Scientist: The target is acetolactate synthase from Mucilaginibacter, possibly just one domain of it: MKKPATSENQFIFSIHAEDKKGLIGQLLMHFNRSSYDVQSLNVARTDISDLVLITLEACVPEAVIEPFRHKLQKIVEVYAVNFCPANDGLRKVGFYRLAKPALDARLWELMNKFGATLSSIAEHSLVISKTGSDKDLAELYALLEGPHLLGFCKSGLIREESLVPFDAL

The starting design is a 79-residue minibinder: SRRRTPEEKAEFKAYLEAKERGFRARLAEQGISPDSERGREYARQHQQMQQFRLAIFLLGRDEVFEEAEPAFEPFLDMR

In silico complex, binder last:
């Protein structure tokens, strides 16, 4: 479980770019060369042909974030780079793999309380999923943690506020 | 893992169908339209309950059915 980042260092970048080979590697190289910790990355196609939305959660010192944004915008394929301070608004999907003995009435009550749903059933385990912030996912993790929690992973979702209106392009 | 006979599968299917009928009857008794926002919310919760029952069956955790059924009831509480 990770502590929430402070607003001075934790940012969500929303990057609209042309879908070209090597772009993601190029973007990550800029973060890596500056030693800015990248905590999540999501690439999603938009409704506009050849336009992708890249959502990236990273630790960048507030004093240098504007110069860094401009640096990213100089990449030929990048149309726009926006950022906002991180908060509980970035939603992710967490998956919790549970051993067979965890399947009981307590699990049902936890799933209902935290809005988790059954994702899959395997021969000796099941997977439940939950959408929420890192804090929301960590809260459920803490209650499931134990010998029957076989695995956990999470992925990011794009923010709705990052969508570019069609008439703005 | 526990293997299920064809008879056990048929019996479980009938169990799920009975729960489905009971759910629909409770909605009707409480005057909740299945097409309303509230009715759709209850239907989603019911579907989750049915999937959880299926997980209990497929994973051979039959002892959990008795324990879990009272925990399912609060989802239809209108108060």

How does it sit?

Colleague: The structures here are models, so every effect on binding is a prediction rather than a measurement. Residues numbered 100 and above belong to the target, and lower numbers to the binder.

The binder's second helix lies across a largely hydrophobic patch. Phe52 sits among Leu103, Asp104, Leu107, Trp108 and Met111. Gln48 and Met49 lean on Trp108, while Ala55, Leu58 and Leu59 cover Ile121. In the following loop, Arg61 hydrogen-bonds to the backbone of Lys100, Pro101 and Leu103. The third helix adds Val64 against Asp104 and Phe72 against Trp108. This design is our initial reference.

Scientist: What happens with Arg61→Leu and Ala71→Met?

Colleague: That mutant is predicted to be strongly deleterious. Leucine cannot make Arg61's side-chain hydrogen bonds, and methionine adds bulk where Ala71 only grazes Trp108 and Glu109. Either could matter, but the mutant has no reliable pose to examine.

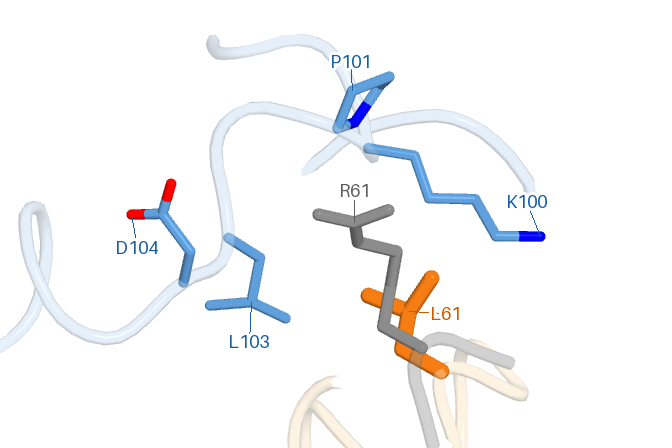
Arg61→Leu beside target Lys100, Pro101, Leu103 and Asp104, with the old side chain gray, the new one orange and target residues blue. These views use one predicted model apiece and draw its polar contacts as dashes; the description keeps to bonds found in a majority of the models.

Scientist: And Leu59→Ala, Ala68→Trp and Phe75→Thr?

Colleague: They are predicted to impair binding. Leu59 reaches Lys100, Leu103, Ile121 and the stretch from His124 to Leu126, a space alanine would presumably leave partly empty. Ala68 only brushes Ala105, and Phe75 has no lasting contact. The mutant's placement is uncertain, so the new contacts are unknown.

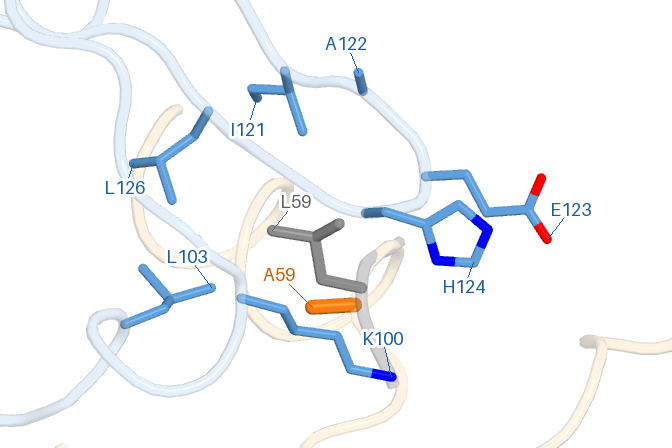
Leu59→Ala with target Lys100, Leu103, Ile121, His124 and Leu126.

Scientist: How about Gln51→Met, Arg61→Leu and Phe72→Met?

Colleague: This set is predicted to impair binding severely. Gln51 hardly meets Leu118, but the other mutations remove an aromatic ring from Trp108 and the hydrogen-bond donors at 61. With no dependable model of the complex, their effects can't be separated.

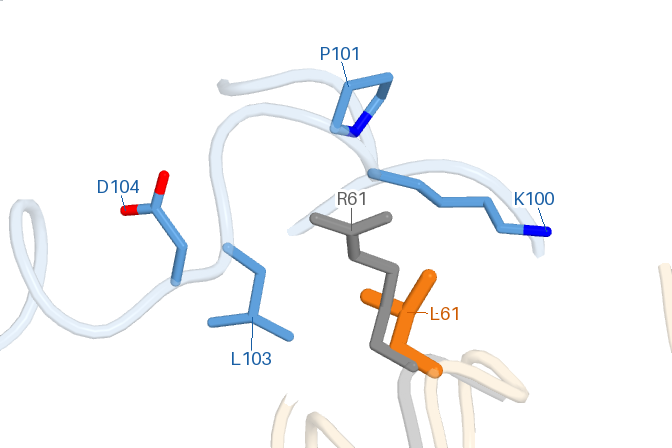
Arg61→Leu near target Lys100, Pro101, Leu103 and Asp104.

Scientist: Suppose we combine Leu54→Phe, Leu59→His and Phe75→Ile.

Colleague: The combination is predicted to be highly deleterious. Leu54 only skims Ile121, and Phe75 makes no steady contact. Putting polar histidine into Leu59's largely nonpolar surroundings is a plausible cause, though no clear pose emerges to support it.

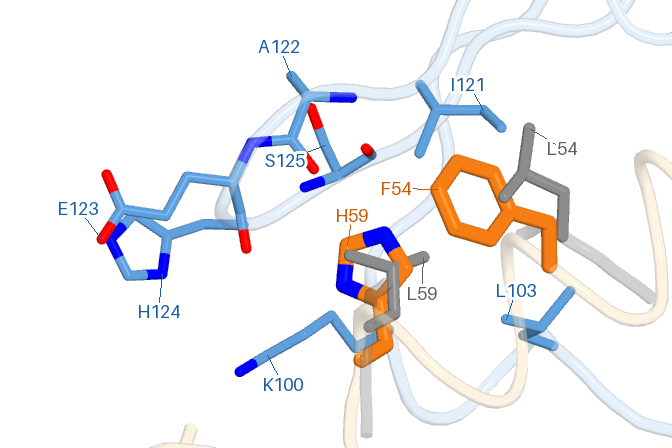
Leu59→His and Leu54→Phe with target Lys100, Leu103, Ile121 and His124.

Scientist: What of Phe52→Leu with Leu58→Tyr?

Colleague: Binding is predicted to be greatly impaired. Leucine may be too small to span the patch Phe52 covers from Leu103 to Met111, while tyrosine brings a larger, more polar group to Ile121. Both are inferences, since the mutant can't be placed reliably.

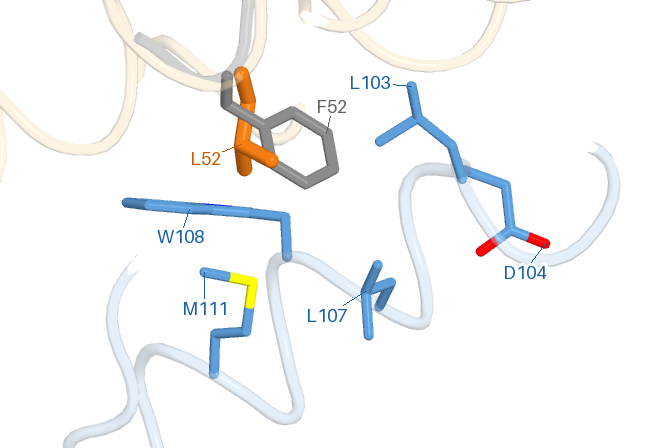
Phe52→Leu among target Leu103, Asp104, Leu107, Trp108 and Met111.

Scientist: And Gln48→Arg, Ile56→Leu and Glu67→Lys?

Colleague: These are predicted to be very deleterious, with the binding geometry unresolved. They lengthen and charge the side chain resting on Trp108 and Thr117, shift a branch point against Leu103, and reverse a charge near Ala105. The old contacts don't single out a cause.

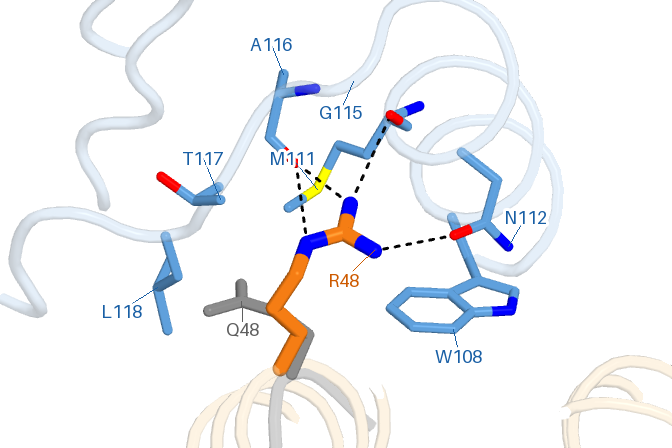
Gln48→Arg near target Trp108, Asn112, Thr117 and Leu118.

Scientist: How do Gln51→Leu, Arg61→Leu and Val64→Lys fare?

Colleague: They are predicted to impair binding. Gln51's contact with Leu118 is marginal. Lysine at 64 could in principle pair with Asp104, where valine packs, but no convincing pose shows that. The loss of Arg61's hydrogen bonds is again a suspect.

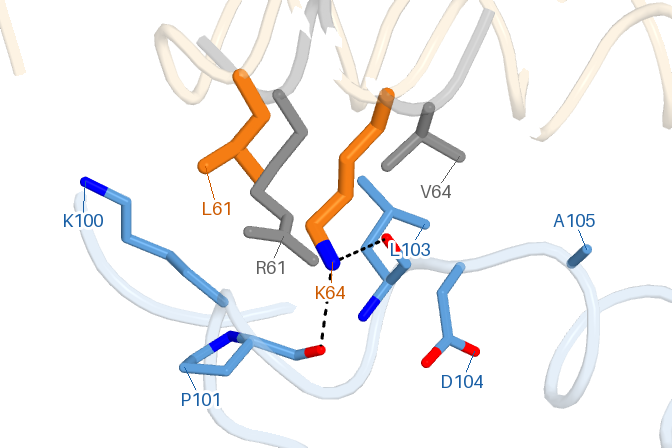
Arg61→Leu and Val64→Lys beside target Lys100, Pro101, Leu103 and Asp104.

Scientist: What about Gln48→His and Leu58→Trp?

Colleague: The pair is predicted to be deleterious. Rigid rings replace flexible side chains against Trp108 and Thr117 at one end of the patch and Ile121 at the other. They may fit poorly, but the modeled arrangement is too uncertain to tell.

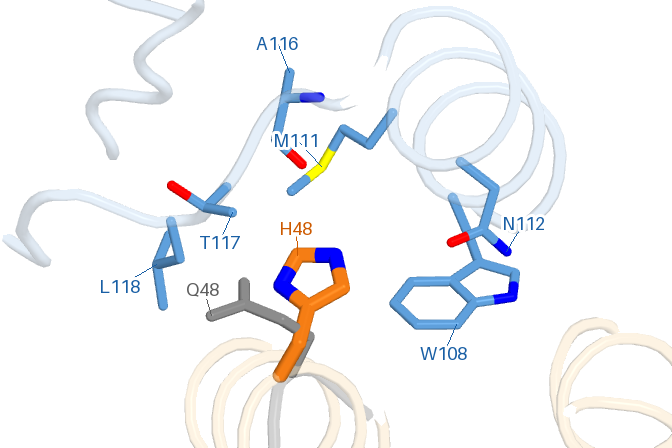
Gln48→His with target Trp108, Met111, Thr117 and Leu118.

Scientist: And Ala68→Val with Phe75→Tyr?

Colleague: This mutant is predicted to improve binding greatly, and it becomes the reference. Where Ala68 only brushed Ala105, valine packs against both Asp104 and Ala105. Tyr75 settles onto Trp108 and Asn112, which Phe75 did not hold. Ala71's backbone also gains a hydrogen bond to Trp108. Although Val64 leaves Asp104 and Glu67 comes near that like charge, the third helix seems better seated. Neither mutation can take the credit alone.

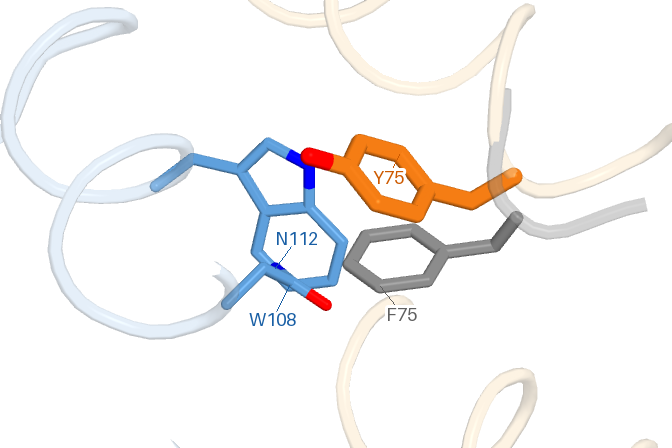
Phe75→Tyr beside target Trp108 and Asn112.

Scientist: From there, what do Gln51→Leu and Phe72→Met do?

Colleague: They are predicted to be neutral, so the reference stays. Methionine packs on Trp108 as phenylalanine did, suggesting that a ring is optional there. Leu51 stays peripheral, grazing Ile121 as well as Leu118. Gln48 gains a hydrogen bond to Leu118's backbone and Leu54 packs on Ile121, but the Phe52–Asp104 contact and Ala71's hydrogen bond disappear.

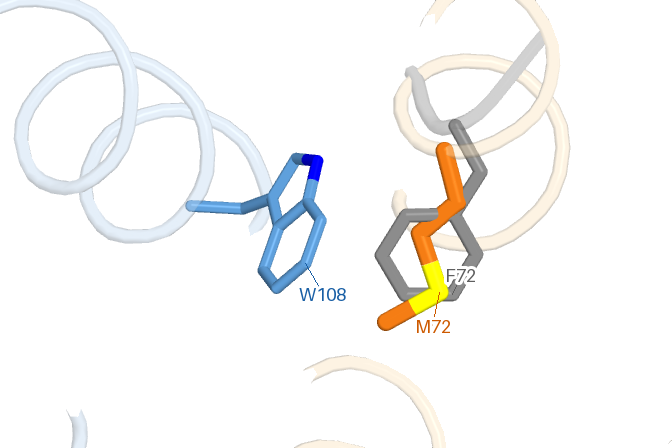
Phe72→Met next to target Trp108.

Scientist: How about Ala18→Glu, Gln51→Leu and Pro70→Arg?

Colleague: That trio is predicted to be beneficial and is carried into the new reference, alongside Val68 and Tyr75. Positions 18 and 70 make no steady target contact before or after, and Leu51 only skims Leu118 and Ile121. The Gln48–Leu118 hydrogen bond and Leu54–Ile121 packing appear again, and Val64 returns to Asp104, while Leu59 loses Ser125 and Ala71 its hydrogen bond. Replacing proline might steady the third helix, but the contacts don't establish which mutation helps.

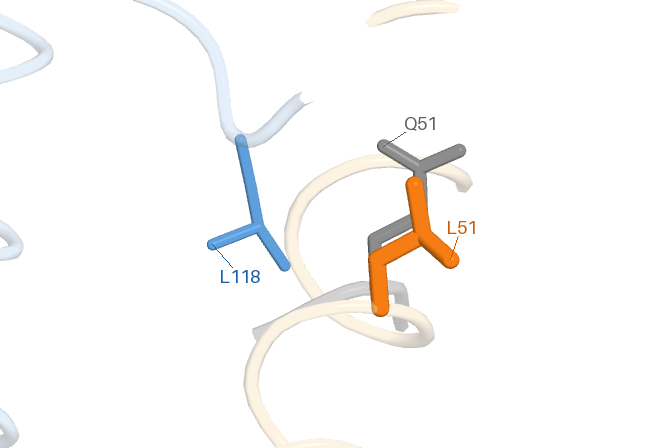
Gln51→Leu next to target Leu118.

Scientist: What follows from Gln48→Lys, Leu51→Glu and Leu59→Phe?

Colleague: Binding is predicted to be sharply impaired. Lys48 keeps Trp108, but trades Thr117 and the Leu118 hydrogen bond for bonds to Asn112 and Ala116's backbone. Glu51 remains peripheral, now placing a charge near Leu118 and Ile121. Phe59 gains Ile121 and Ser125 but loses His124. Meanwhile Leu54 leaves Ile121, and Arg61 loses its Lys100 hydrogen bond and Leu103 packing. The larger ring at 59 may be displacing its neighbors.

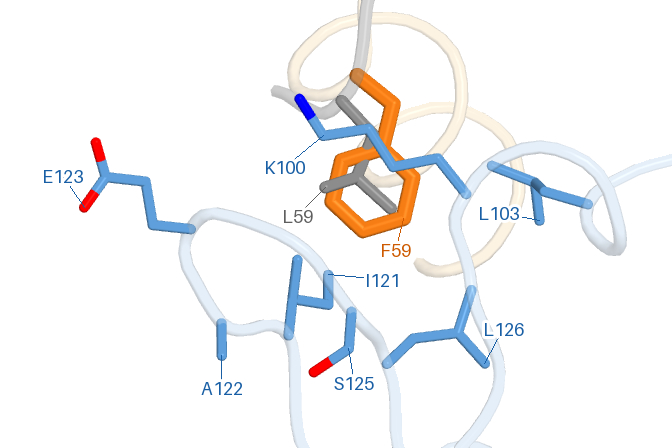
Leu59→Phe among target Lys100, Leu103, Ile121, Ser125 and Leu126.

Scientist: And Gln48→Met with Arg61→Phe?

Colleague: Together they are predicted to be strongly deleterious, and no trustworthy pose results. Gln48 bonds to the target backbone at Leu118, and Arg61 does so around Lys100. Hydrophobic replacements can do neither, which probably loosens both ends of the interface.

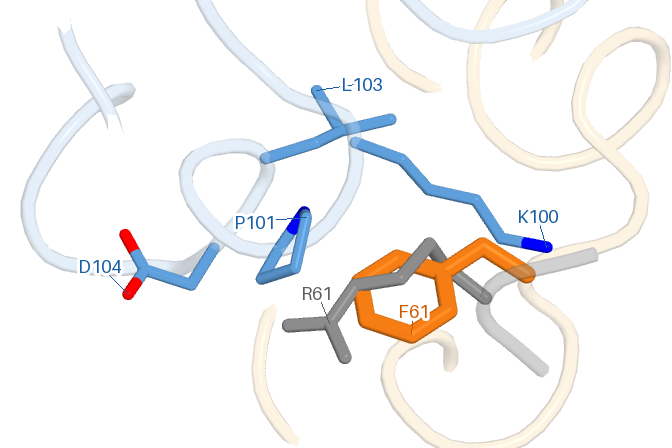
Arg61→Phe near target Lys100, Pro101, Leu103 and Asp104.

Scientist: What about Leu58→Phe, Arg61→Lys and Phe72→Ala?

Colleague: They are predicted to impair binding heavily. Phe58 loses the hold leucine had on Ile121. Lys61 packs on Lys100 and Leu103 but makes none of arginine's backbone hydrogen bonds, so positive charge alone seems insufficient. Ala72 still meets Trp108, with far less surface to offer, and a hydrogen bond from Tyr75 to Glu109 is lost.

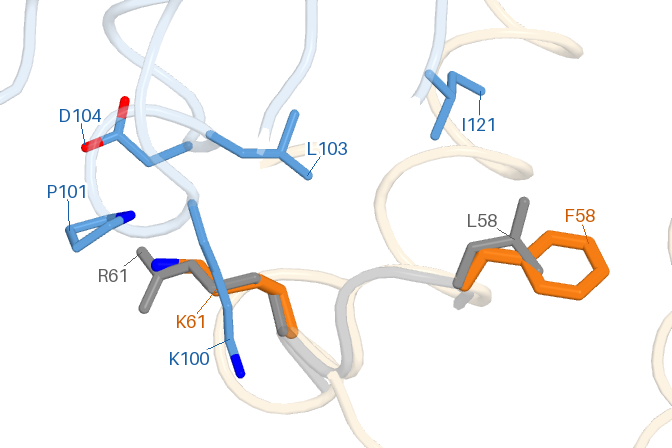
Arg61→Lys and Leu58→Phe with target Lys100, Pro101, Leu103 and Ile121.

Scientist: And Met49→Tyr with Leu59→Val?

Colleague: This pair is predicted to be severely deleterious. Tyrosine may crowd Trp108 where methionine can flex, and shorter valine may not span Leu59's contacts with Lys100, Leu103, His124 and Leu126. Without a credible pose, both explanations are tentative.

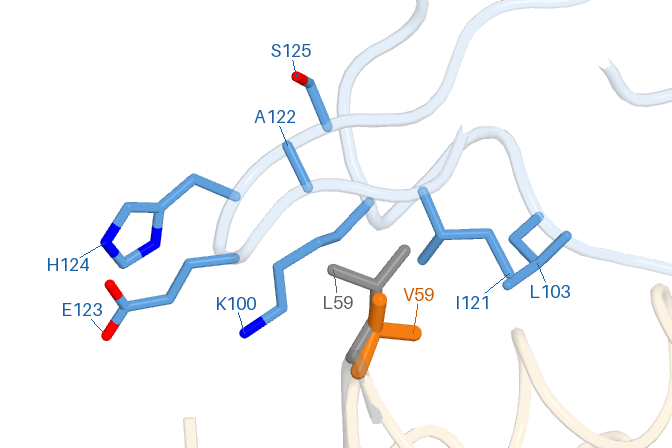
Leu59→Val near target Lys100, Leu103, Ile121 and His124.

Scientist: How do Ala55→Leu, Ile56→Arg and Arg61→Glu compare?

Colleague: They are predicted to impair binding drastically, leaving the pose unclear. Ala55 fits against Leu103 and Ile121, perhaps with no room for leucine. Arginine puts a charge where Ile56 packs on Leu103, and glutamate cannot donate hydrogen bonds to backbone carbonyls as Arg61 can.

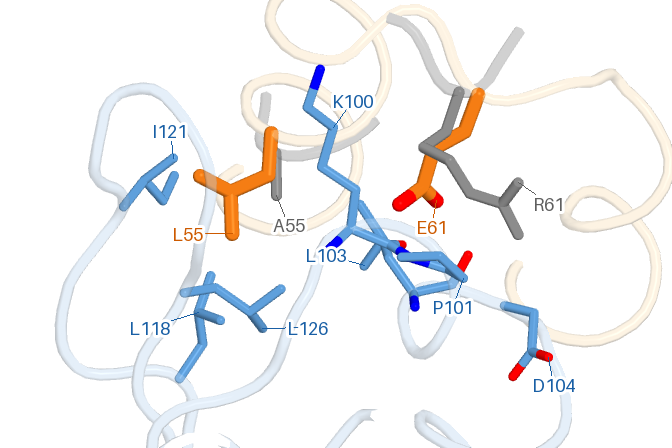
Ala55→Leu and Arg61→Glu, laid onto the earlier design's pose, with target Lys100, Pro101, Leu103 and Ile121.

Scientist: And Ala43→Glu, Leu58→Arg and Arg61→Gln?

Colleague: That mutant is predicted to be neutral, and the reference is kept. Position 43 still makes no steady contact, and Arg58 only grazes Ile121, where leucine packed. Gln61 lets go of Pro101 and Leu103 but keeps its packing and backbone hydrogen bond at Lys100. Leu59 loses Leu126, while its own backbone gains a bond to Lys100. This suggests that hydrogen bonding at this loop matters more than the charge at 61.

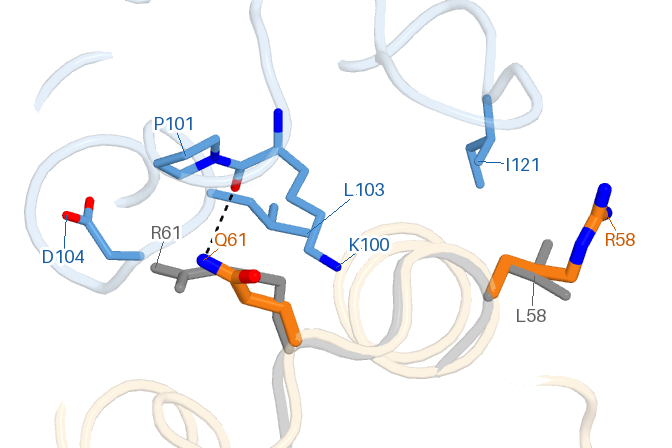
Arg61→Gln and Leu58→Arg with target Lys100, Pro101, Leu103 and Ile121.

Scientist: Which design is best overall?

Colleague: The one carrying Ala18→Glu, Gln51→Leu, Ala68→Val, Pro70→Arg and Phe75→Tyr. It is predicted to bind far better than the start, with a confidently modeled interface.

Its sequence is: SRRRTPEEKAEFKAYLEEKERGFRARLAEQGISPDSERGREYARQHQQMQLFRLAIFLLGRDEVFEEVERAFEPYLDMR

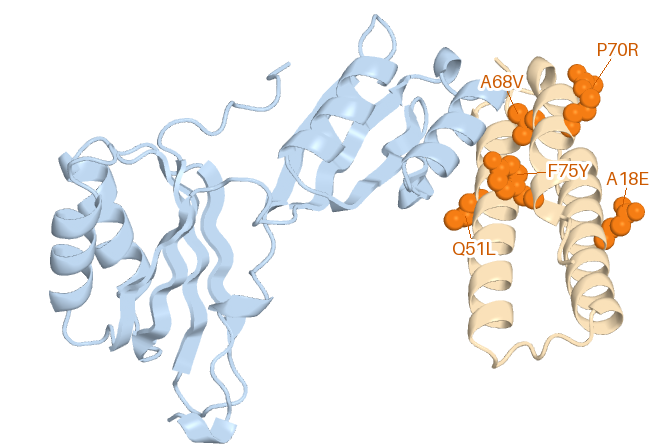
The whole final complex, with the target pale blue, the binder pale orange and side chains that differ from the start as orange spheres.

Scientist: So what does this target want from a binder?

Colleague: The predictions favor a closely fitted hydrophobic center over Leu103, Trp108 and Ile121: aromatic Phe52, small Ala55, and aliphatic Met49, Ile56 and Leu59. At the edges they favor side chains that hydrogen-bond to the target backbone, with Gln48 at Leu118 and Arg61, or possibly glutamine, at Lys100. On the third helix they favor compact Val68 against Asp104 and Ala105, phenylalanine or methionine at 72, and Tyr75, whose ring packs on Trp108 while its hydroxyl can reach Glu109.

They disfavor mutants that put hydrophobic residues, lysine or glutamate at 61, replace Gln48 or Leu59, put aromatics at 58, or resize the central side chains. Every mutation comes in combination, so these preferences are inferred from patterns across mutants.